# An antibody Fv against a Streptomyces acyl carrier protein

The binder covers an acidic surface on the acyl carrier protein of Streptomyces varsoviensis, where loops and neighboring helices mix glutamates and aspartates with small nonpolar patches. All structures and binding effects here are computed, and none is an experimental measurement.

Target sequence: MVRDDIVDLMVSTFEVAPDDIRDDAGLEELGLDSMAQVELADRVGATLGLDIPEEEFTGNSTLGDIVEAVQRRQERQKEARSS

Starting Fv: VH: DVQLQESGPSLVKPSQTLSLTCSVTGDSISSGKWSWIRKFPGNRLEYMGYVTGAGYTFYNPSLKSRISITRDTSKNQYYLDLNSVTTEDTATYYCANLGRIYWGQGTLVTVSA VL: DIVLTQSPATLSVTPGNSVSLSCRASQSVSKYVHWYQQKSHESPRLLIKAASTLVSGIPSRFSGSGSGTDFTLSINSVETEDFGMYFCQQILKKPRTFGGGTKLEIK

Predicted starting complex, target first:
């Protein structure tokens, strides 16, 4: 699922401790600076086959915000292909 | 291609500050988490902390306020300062980026009168 | 801190035989254990991520299993280059902590 894929990247590539991960956690609070957030957006997009603007992954965004934004983009992509 | 190299004194006196440098080639330290890890005599490993390219830090509480990890992105180096050392700080010190699976070769630092 | 206890402390094996190394955590760490190999005068080498994921470039004779508090590293048909120290590491909670190690040596 989208959340699991994002969490796996955060843990494996960005060294985020899984115990610190909650949907209300801010990305900077998790130790992801602005450059890391751009890199995370790029890797999430590559993993899921989505074009995710870097602006979706800002320092004030929470994990929950990011998951919702990515899920909306994924749903739009599925609907376009079904139409 | 990517190389992490520790440098600094091999002998430090008790109560002094242990200062080490990690020089990174083949990748930029402007992003990622750049860590220090030490191995004591008897093979016990301890994760000490990290600094990010932006200067954000985490320190192991066991080191309290004795530890400082800093970086200089223009030199592509990051640093360990461990204050008020005792003989119990004798160890091999490694620099590492665990997310990118980079390790330095390690440097033995002995704390002795 | 989460304490990891590795057993046995030393394991003697004849090349060609298989072995299993144990790591037990003081509290549940889910799947969040890594396994490292360290040979004399070398830095640690990551073998297994998250209990069971083999790192790219590591021989397939290495495998990991377990979750919660009990974890196992298995080496199928030990080769001479496999002798050395093996450490488990939990990555669930900061600070990351390591086990005390198992020395794998020739019998």

Numbering runs sequentially along each chain. Binder residues are marked VH or VL, and unmarked residues belong to the target. Each trial is compared with the parent sequence, the best design up to that point.

Initially, VH Lys33 and the CDR-H3 backbone hydrogen-bond to the Phe14–Glu15 stretch, CDR-H2 meets Asp33, and the VL loops cover Val11 and Ala17 through Asp20.

## VL Tyr32 to Leu and VL Ile91 to Trp

What do these mutations do to predicted affinity? They lower it sharply, and the parent stays. VL Tyr32 in CDR-L1 rests on Val11 and Pro18, while VL Ile91 in CDR-L3 grazes that patch. The variant has no reliable bound structure. Losing the tyrosine ring or crowding in tryptophan could each be responsible.

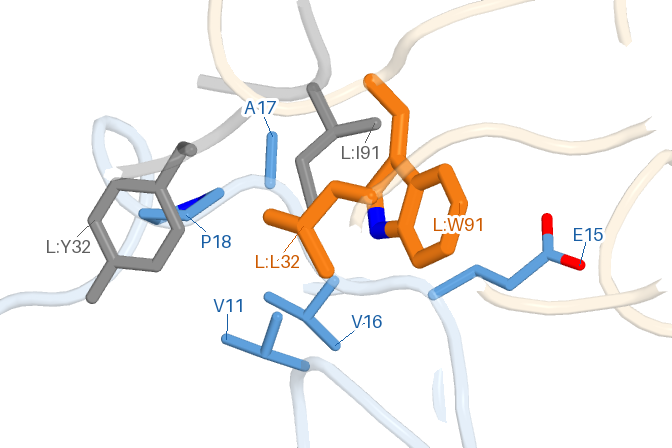
VL Tyr32 to Leu and VL Ile91 to Trp near Val11 and Glu15 through Pro18, with old side chains gray, new ones orange and target residues blue. These views use one predicted model apiece and draw its polar contacts as dashes; only those that persist from model to model count as bonds in the text.

## VH Ser30 to Met and VH Tyr50 to Asp

How would binding shift with this pair? It would likely weaken, so neither is kept. VH Ser30 in CDR-H1 lies against Met35, whereas methionine only brushes Asp33. Neither residue at VH 50 makes lasting target contact. The binder shifts, gaining hydrogen bonds to the Gly31 backbone but losing those from VH Lys33 to Phe14 and Glu15, apparently a poor exchange.

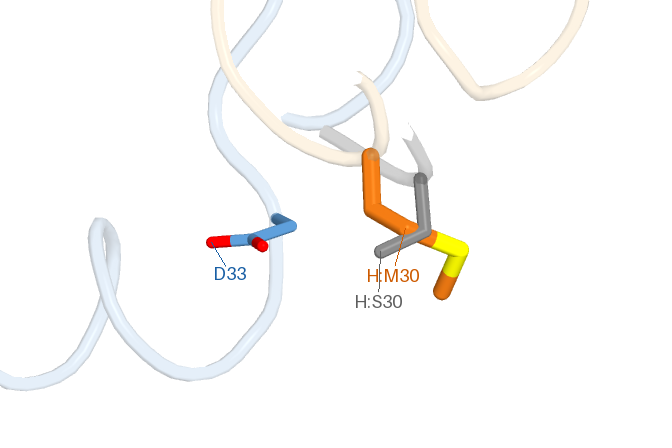
VH Ser30 to Met beside Asp33, with the old binder overlaid on the new pose.

## VL Leu92 to Tyr

What's the binding verdict on this mutation? Favorable: binding is predicted to strengthen, and this becomes the parent. Like leucine, tyrosine lies against Pro18 and Asp19 and keeps a backbone hydrogen bond with Asp19. It adds another hydrogen bond to Asp19, so it plausibly suits a patch that is part nonpolar, part acidic. In CDR-H2, VH Thr52 and VH Tyr56 also gain hydrogen bonds, to Asp33 and Glu28 respectively.

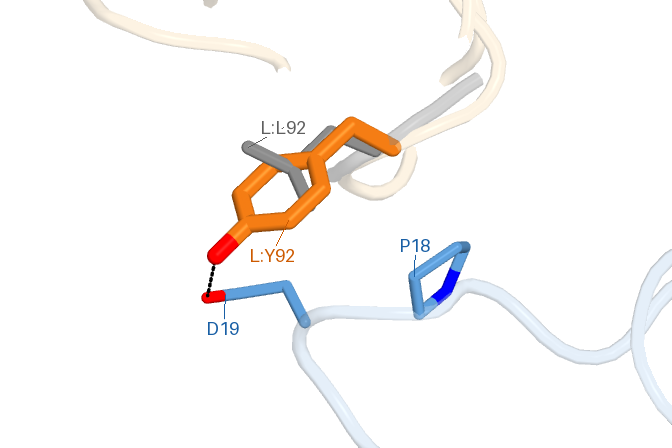
VL Leu92 to Tyr beside Pro18 and Asp19.

## VH Ser35 to Tyr and VL Tyr32 to Ser

What happens to affinity with these two mutations? It is predicted to plunge, and both are dropped. VH Ser35 in CDR-H1 sits at the edge of Glu15, where tyrosine may not fit. Serine at VL 32 offers little to cover Val11 and Pro18. No dependable complex emerges, and the two effects cannot be separated.

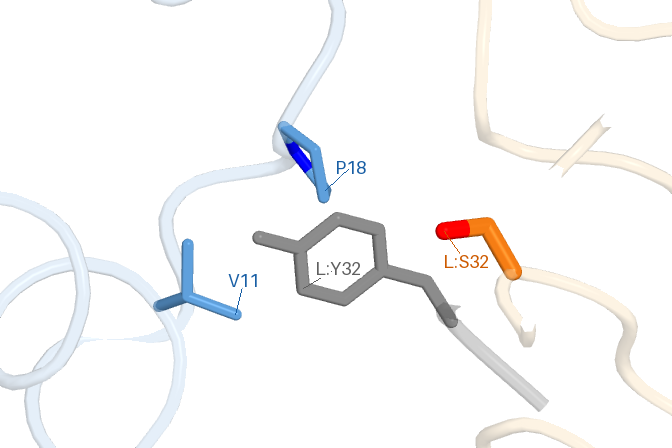
VL Tyr32 to Ser beside Val11 and Pro18.

## VH Asn97 to Thr

How would binding respond to threonine here? It would probably weaken greatly, so asparagine stays. VH Asn97 makes only glancing contact with Glu15, which does not explain why the variant cannot be placed reliably. A branched side chain may disturb the adjacent CDR-H3 backbone that holds Glu15.

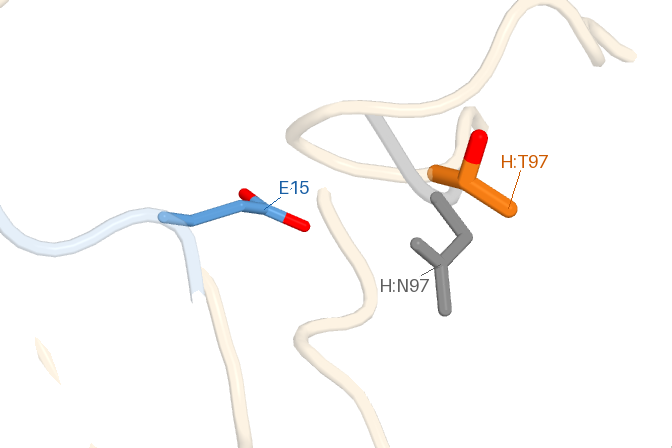
VH Asn97 to Thr near Glu15, with the variant overlaid on the earlier pose.

## VH Tyr56 to Asn

What's the verdict on this mutation? Indifferent: predicted binding hardly changes, and the parent stays. VH Tyr56 hydrogen-bonds to Glu28 and covers Gly31, Leu32 and Asp33. Asparagine keeps no consistent contact, and VH Thr52 and VH Ala54 lose their hydrogen bonds to Asp33. These contacts seem dispensable, or else something offsets their loss.

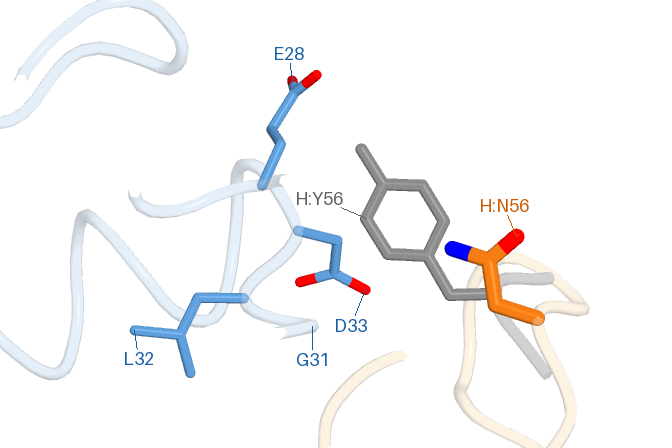
VH Tyr56 to Asn near Glu28, Gly31, Leu32 and Asp33.

## VL Lys93 to Leu

What does leucine here do to predicted affinity? It lowers it steeply, and lysine remains. VL Lys93 in CDR-L3 lies against Asp19, and the variant finds no credible pose. Although lysine forms no salt bridge, its positive charge probably suits this acidic stretch.

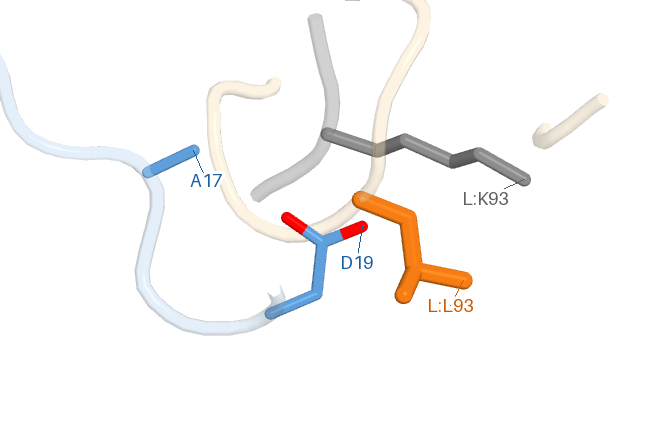
VL Lys93 to Leu near Ala17 and Asp19.

## VH Leu98 to Trp

How would binding shift with this mutation? It would likely become far weaker, so leucine stays. VH Leu98 in CDR-H3 hydrogen-bonds to Glu15 through its backbone. Tryptophan could in principle do the same, yet no reliable complex forms. The side chain may matter for positioning the loop.

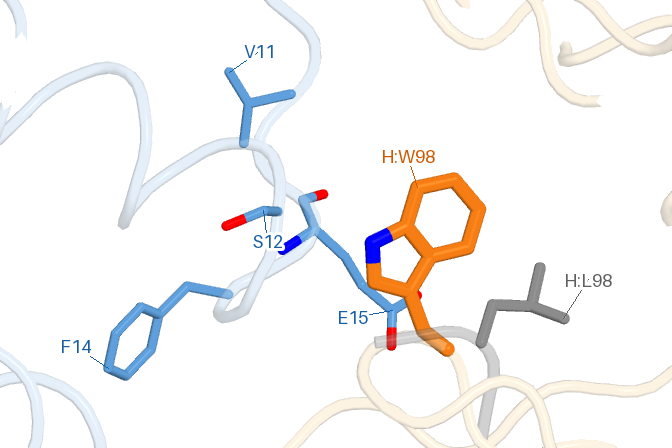
VH Leu98 to Trp near Val11, Ser12, Phe14 and Glu15, with the variant overlaid on the earlier pose.

## VL Tyr32 to Thr and VL Tyr92 to Pro

What's the binding verdict on this pair? Unfavorable: predicted binding is much weaker, and neither is kept. Both rings touching Pro18 disappear, and the pose becomes uncertain. Proline also lacks a backbone NH and could distort CDR-L3 beside Asp19. Either mutation might cause the loss.

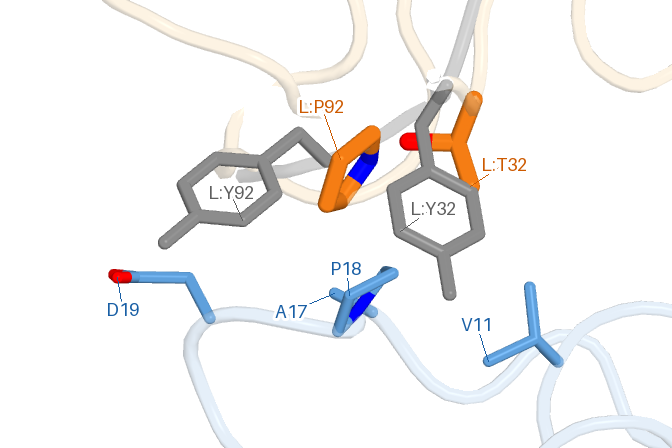
VL Tyr32 to Thr and VL Tyr92 to Pro near Val11 and Ala17 through Asp19, with the variant overlaid on the earlier pose.

## VL Tyr92 to Glu

What does glutamate here do to affinity? It is predicted to lower it greatly, so tyrosine stays. The model cannot settle on a complex. Glutamate removes the ring from Pro18 and would bring a negative charge toward Asp19, both plausible costs.

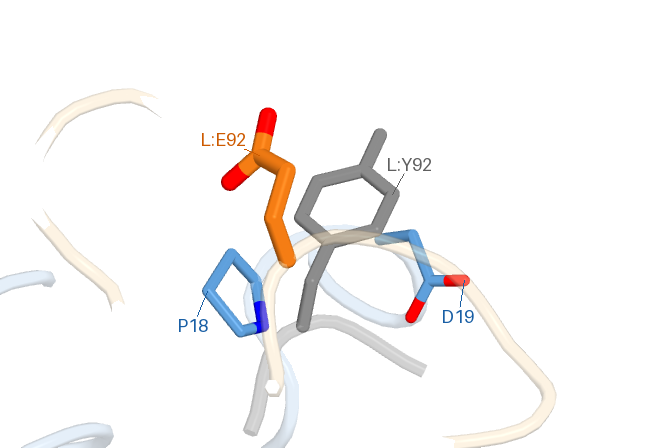
VL Tyr92 to Glu beside Pro18 and Asp19.

## VH Leu98 to Gln

How would binding change with glutamine here? It would probably weaken severely, and the parent stands. No dependable pose remains to show the backbone bond to Glu15. Since a bulky aromatic and a polar residue both fare badly, leucine's size and nonpolar shape may together support CDR-H3.

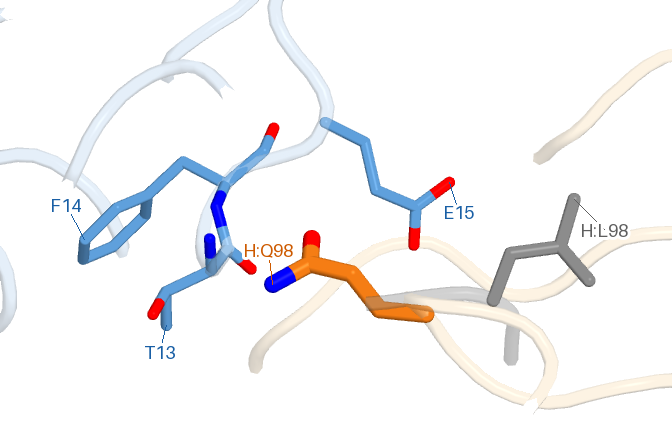
VH Leu98 to Gln near Thr13, Phe14 and Glu15, with the variant overlaid on the earlier pose.

## VL Tyr92 to Asn

What's the verdict on asparagine here? Unfavorable: binding is expected to be far weaker, and tyrosine is retained. The variant has no trustworthy pose. Asparagine is neutral and can donate hydrogen bonds, so charge cannot be the whole story at this position. Nonpolar bulk against Pro18, which leucine and tyrosine share, seems necessary.

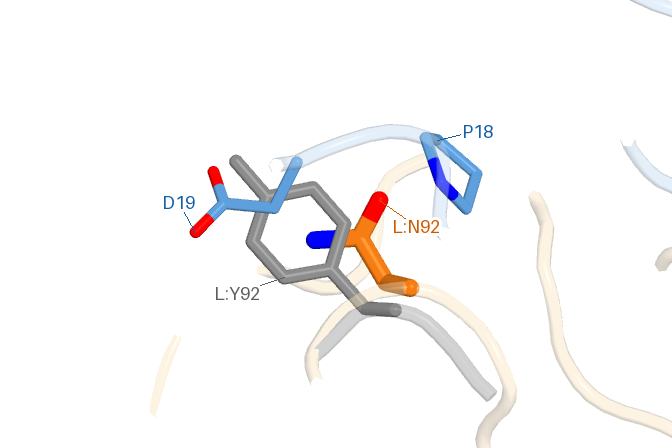
VL Tyr92 to Asn beside Pro18 and Asp19.

## VH Tyr56 to Met

What does methionine here do to predicted affinity? It raises it, and the variant becomes the parent. Methionine gives up the hydrogen bond to Glu28 but lies along Glu28, Gly31 and Asp33. Asparagine also loses that bond without a penalty, so the gain may come from a flexible nonpolar chain fitting this surface more comfortably.

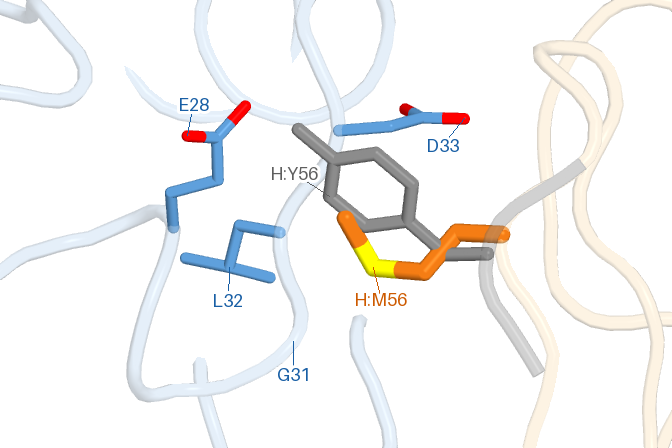
VH Tyr56 to Met near Glu28, Gly31, Leu32 and Asp33.

## VL Lys94 to Arg

How would binding shift with arginine here? It would probably stay about the same, so lysine is kept. In this parent, VL Lys94 only skims Ala17 and Asp20. Arginine rests on Ala17 and forms a salt bridge with Asp20. Lysine makes that bridge in the starting design, so the two may be interchangeable.

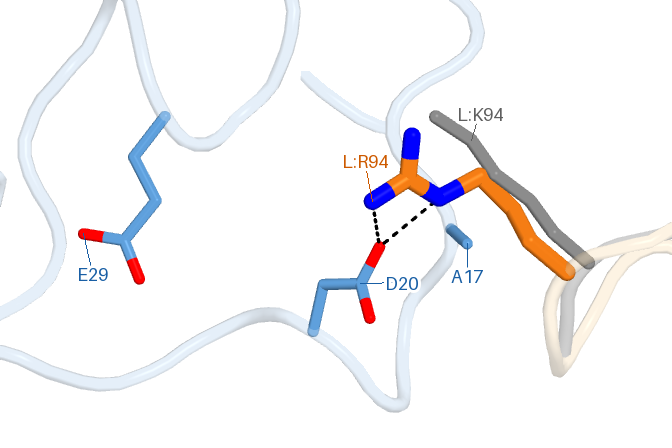
VL Lys94 to Arg near Ala17, Asp20 and Glu29.

## VL Tyr92 to Asp

What's the binding verdict on aspartate here? Unfavorable: predicted binding falls steeply, and tyrosine stays. No reliable complex emerges. Aspartate likely combines asparagine's poor coverage of Pro18 with glutamate's repulsion from Asp19.

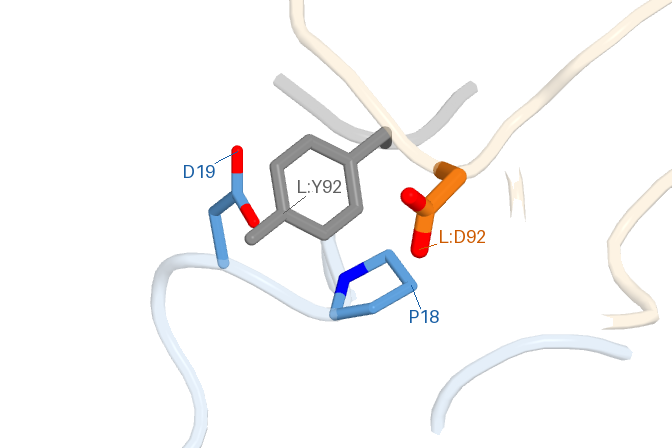
VL Tyr92 to Asp beside Pro18 and Asp19.

## VH Thr52 to His

What does histidine here do to predicted affinity? It lowers it markedly, so threonine remains. Histidine keeps the hydrogen bond to Asp33 and presses against it, and VL Lys31 gains a salt bridge with Asp8. However, VH Ala54 loses its bond to Asp33, and VL Tyr92 loses its extra bond to Asp19. The larger ring may unsettle the fit, though these contacts do not fully explain so large a drop.

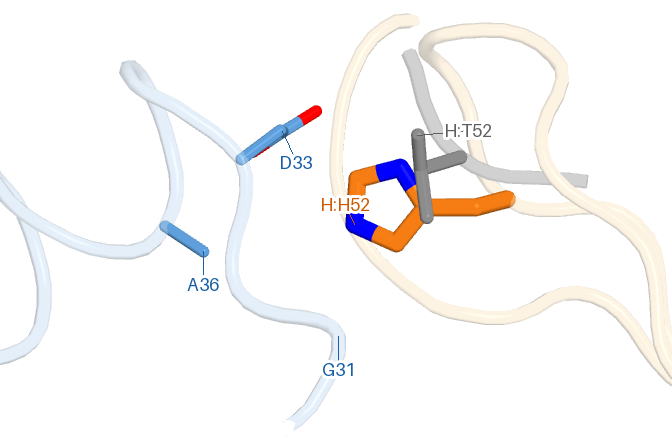
VH Thr52 to His near Gly31, Asp33 and Ala36.

## VL Ile91 to Tyr and VL Arg96 to Lys

How would binding shift with these CDR-L3 mutations? It would probably strengthen, and both are carried forward. Tyrosine settles against Val11, which isoleucine only grazes, while lysine preserves arginine's salt bridge with Glu15. Fuller nonpolar contact is a plausible reason, but neither mutation is tested alone.

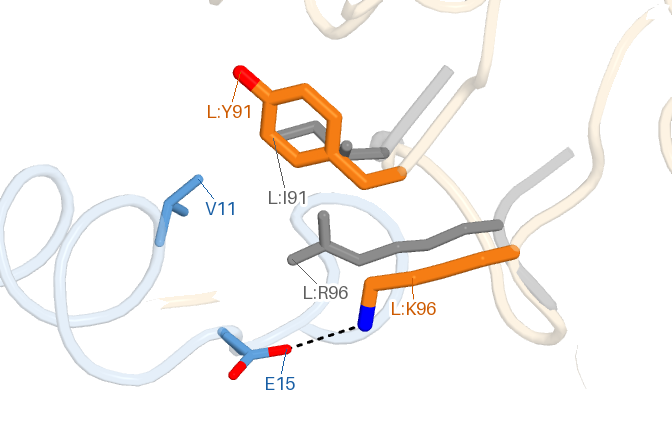
VL Ile91 to Tyr and VL Arg96 to Lys near Val11 and Glu15.

## What this target wants from a binder

The best design carries VH Tyr56 to Met, VL Ile91 to Tyr, VL Leu92 to Tyr and VL Arg96 to Lys. Its interface is modelled with confidence, and its predicted binding is far stronger than at the start.

Final Fv: VH: DVQLQESGPSLVKPSQTLSLTCSVTGDSISSGKWSWIRKFPGNRLEYMGYVTGAGMTFYNPSLKSRISITRDTSKNQYYLDLNSVTTEDTATYYCANLGRIYWGQGTLVTVSA VL: DIVLTQSPATLSVTPGNSVSLSCRASQSVSKYVHWYQQKSHESPRLLIKAASTLVSGIPSRFSGSGSGTDFTLSINSVETEDFGMYFCQQYYKKPKTFGGGTKLEIK

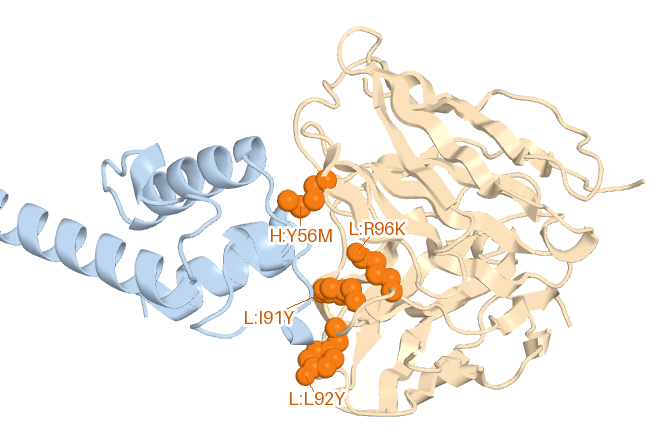
The whole final complex, with the target pale blue, the binder pale orange and side chains that differ from the start as orange spheres.

The predictions favor aromatic cover over Val11 and Pro18, supplied by tyrosines at VL 32, 91 and 92. The evidence is clearest at VL 92, where tyrosine also hydrogen-bonds to Asp19. VL 32 and VL 91 change only in paired trials, so their roles are less certain.

Around the acidic residues, the predictions favor positive side chains: VL Lys93 by Asp19, lysine or arginine at VL 94 by Asp20, and VL Lys96 at Glu15. VH Lys33 and the VH Gly99 backbone also hold Glu15, apparently supported by VH Asn97 and VH Leu98. Near Asp33, the preferred arrangement is a compact VH Thr52 and VH Ala54 for hydrogen bonding, with flexible, nonpolar VH Met56 alongside.

The predictions argue against acidic or small polar residues at VL 92, leucine at VL 93, histidine at VH 52 and the tested replacements at VH 97 and 98.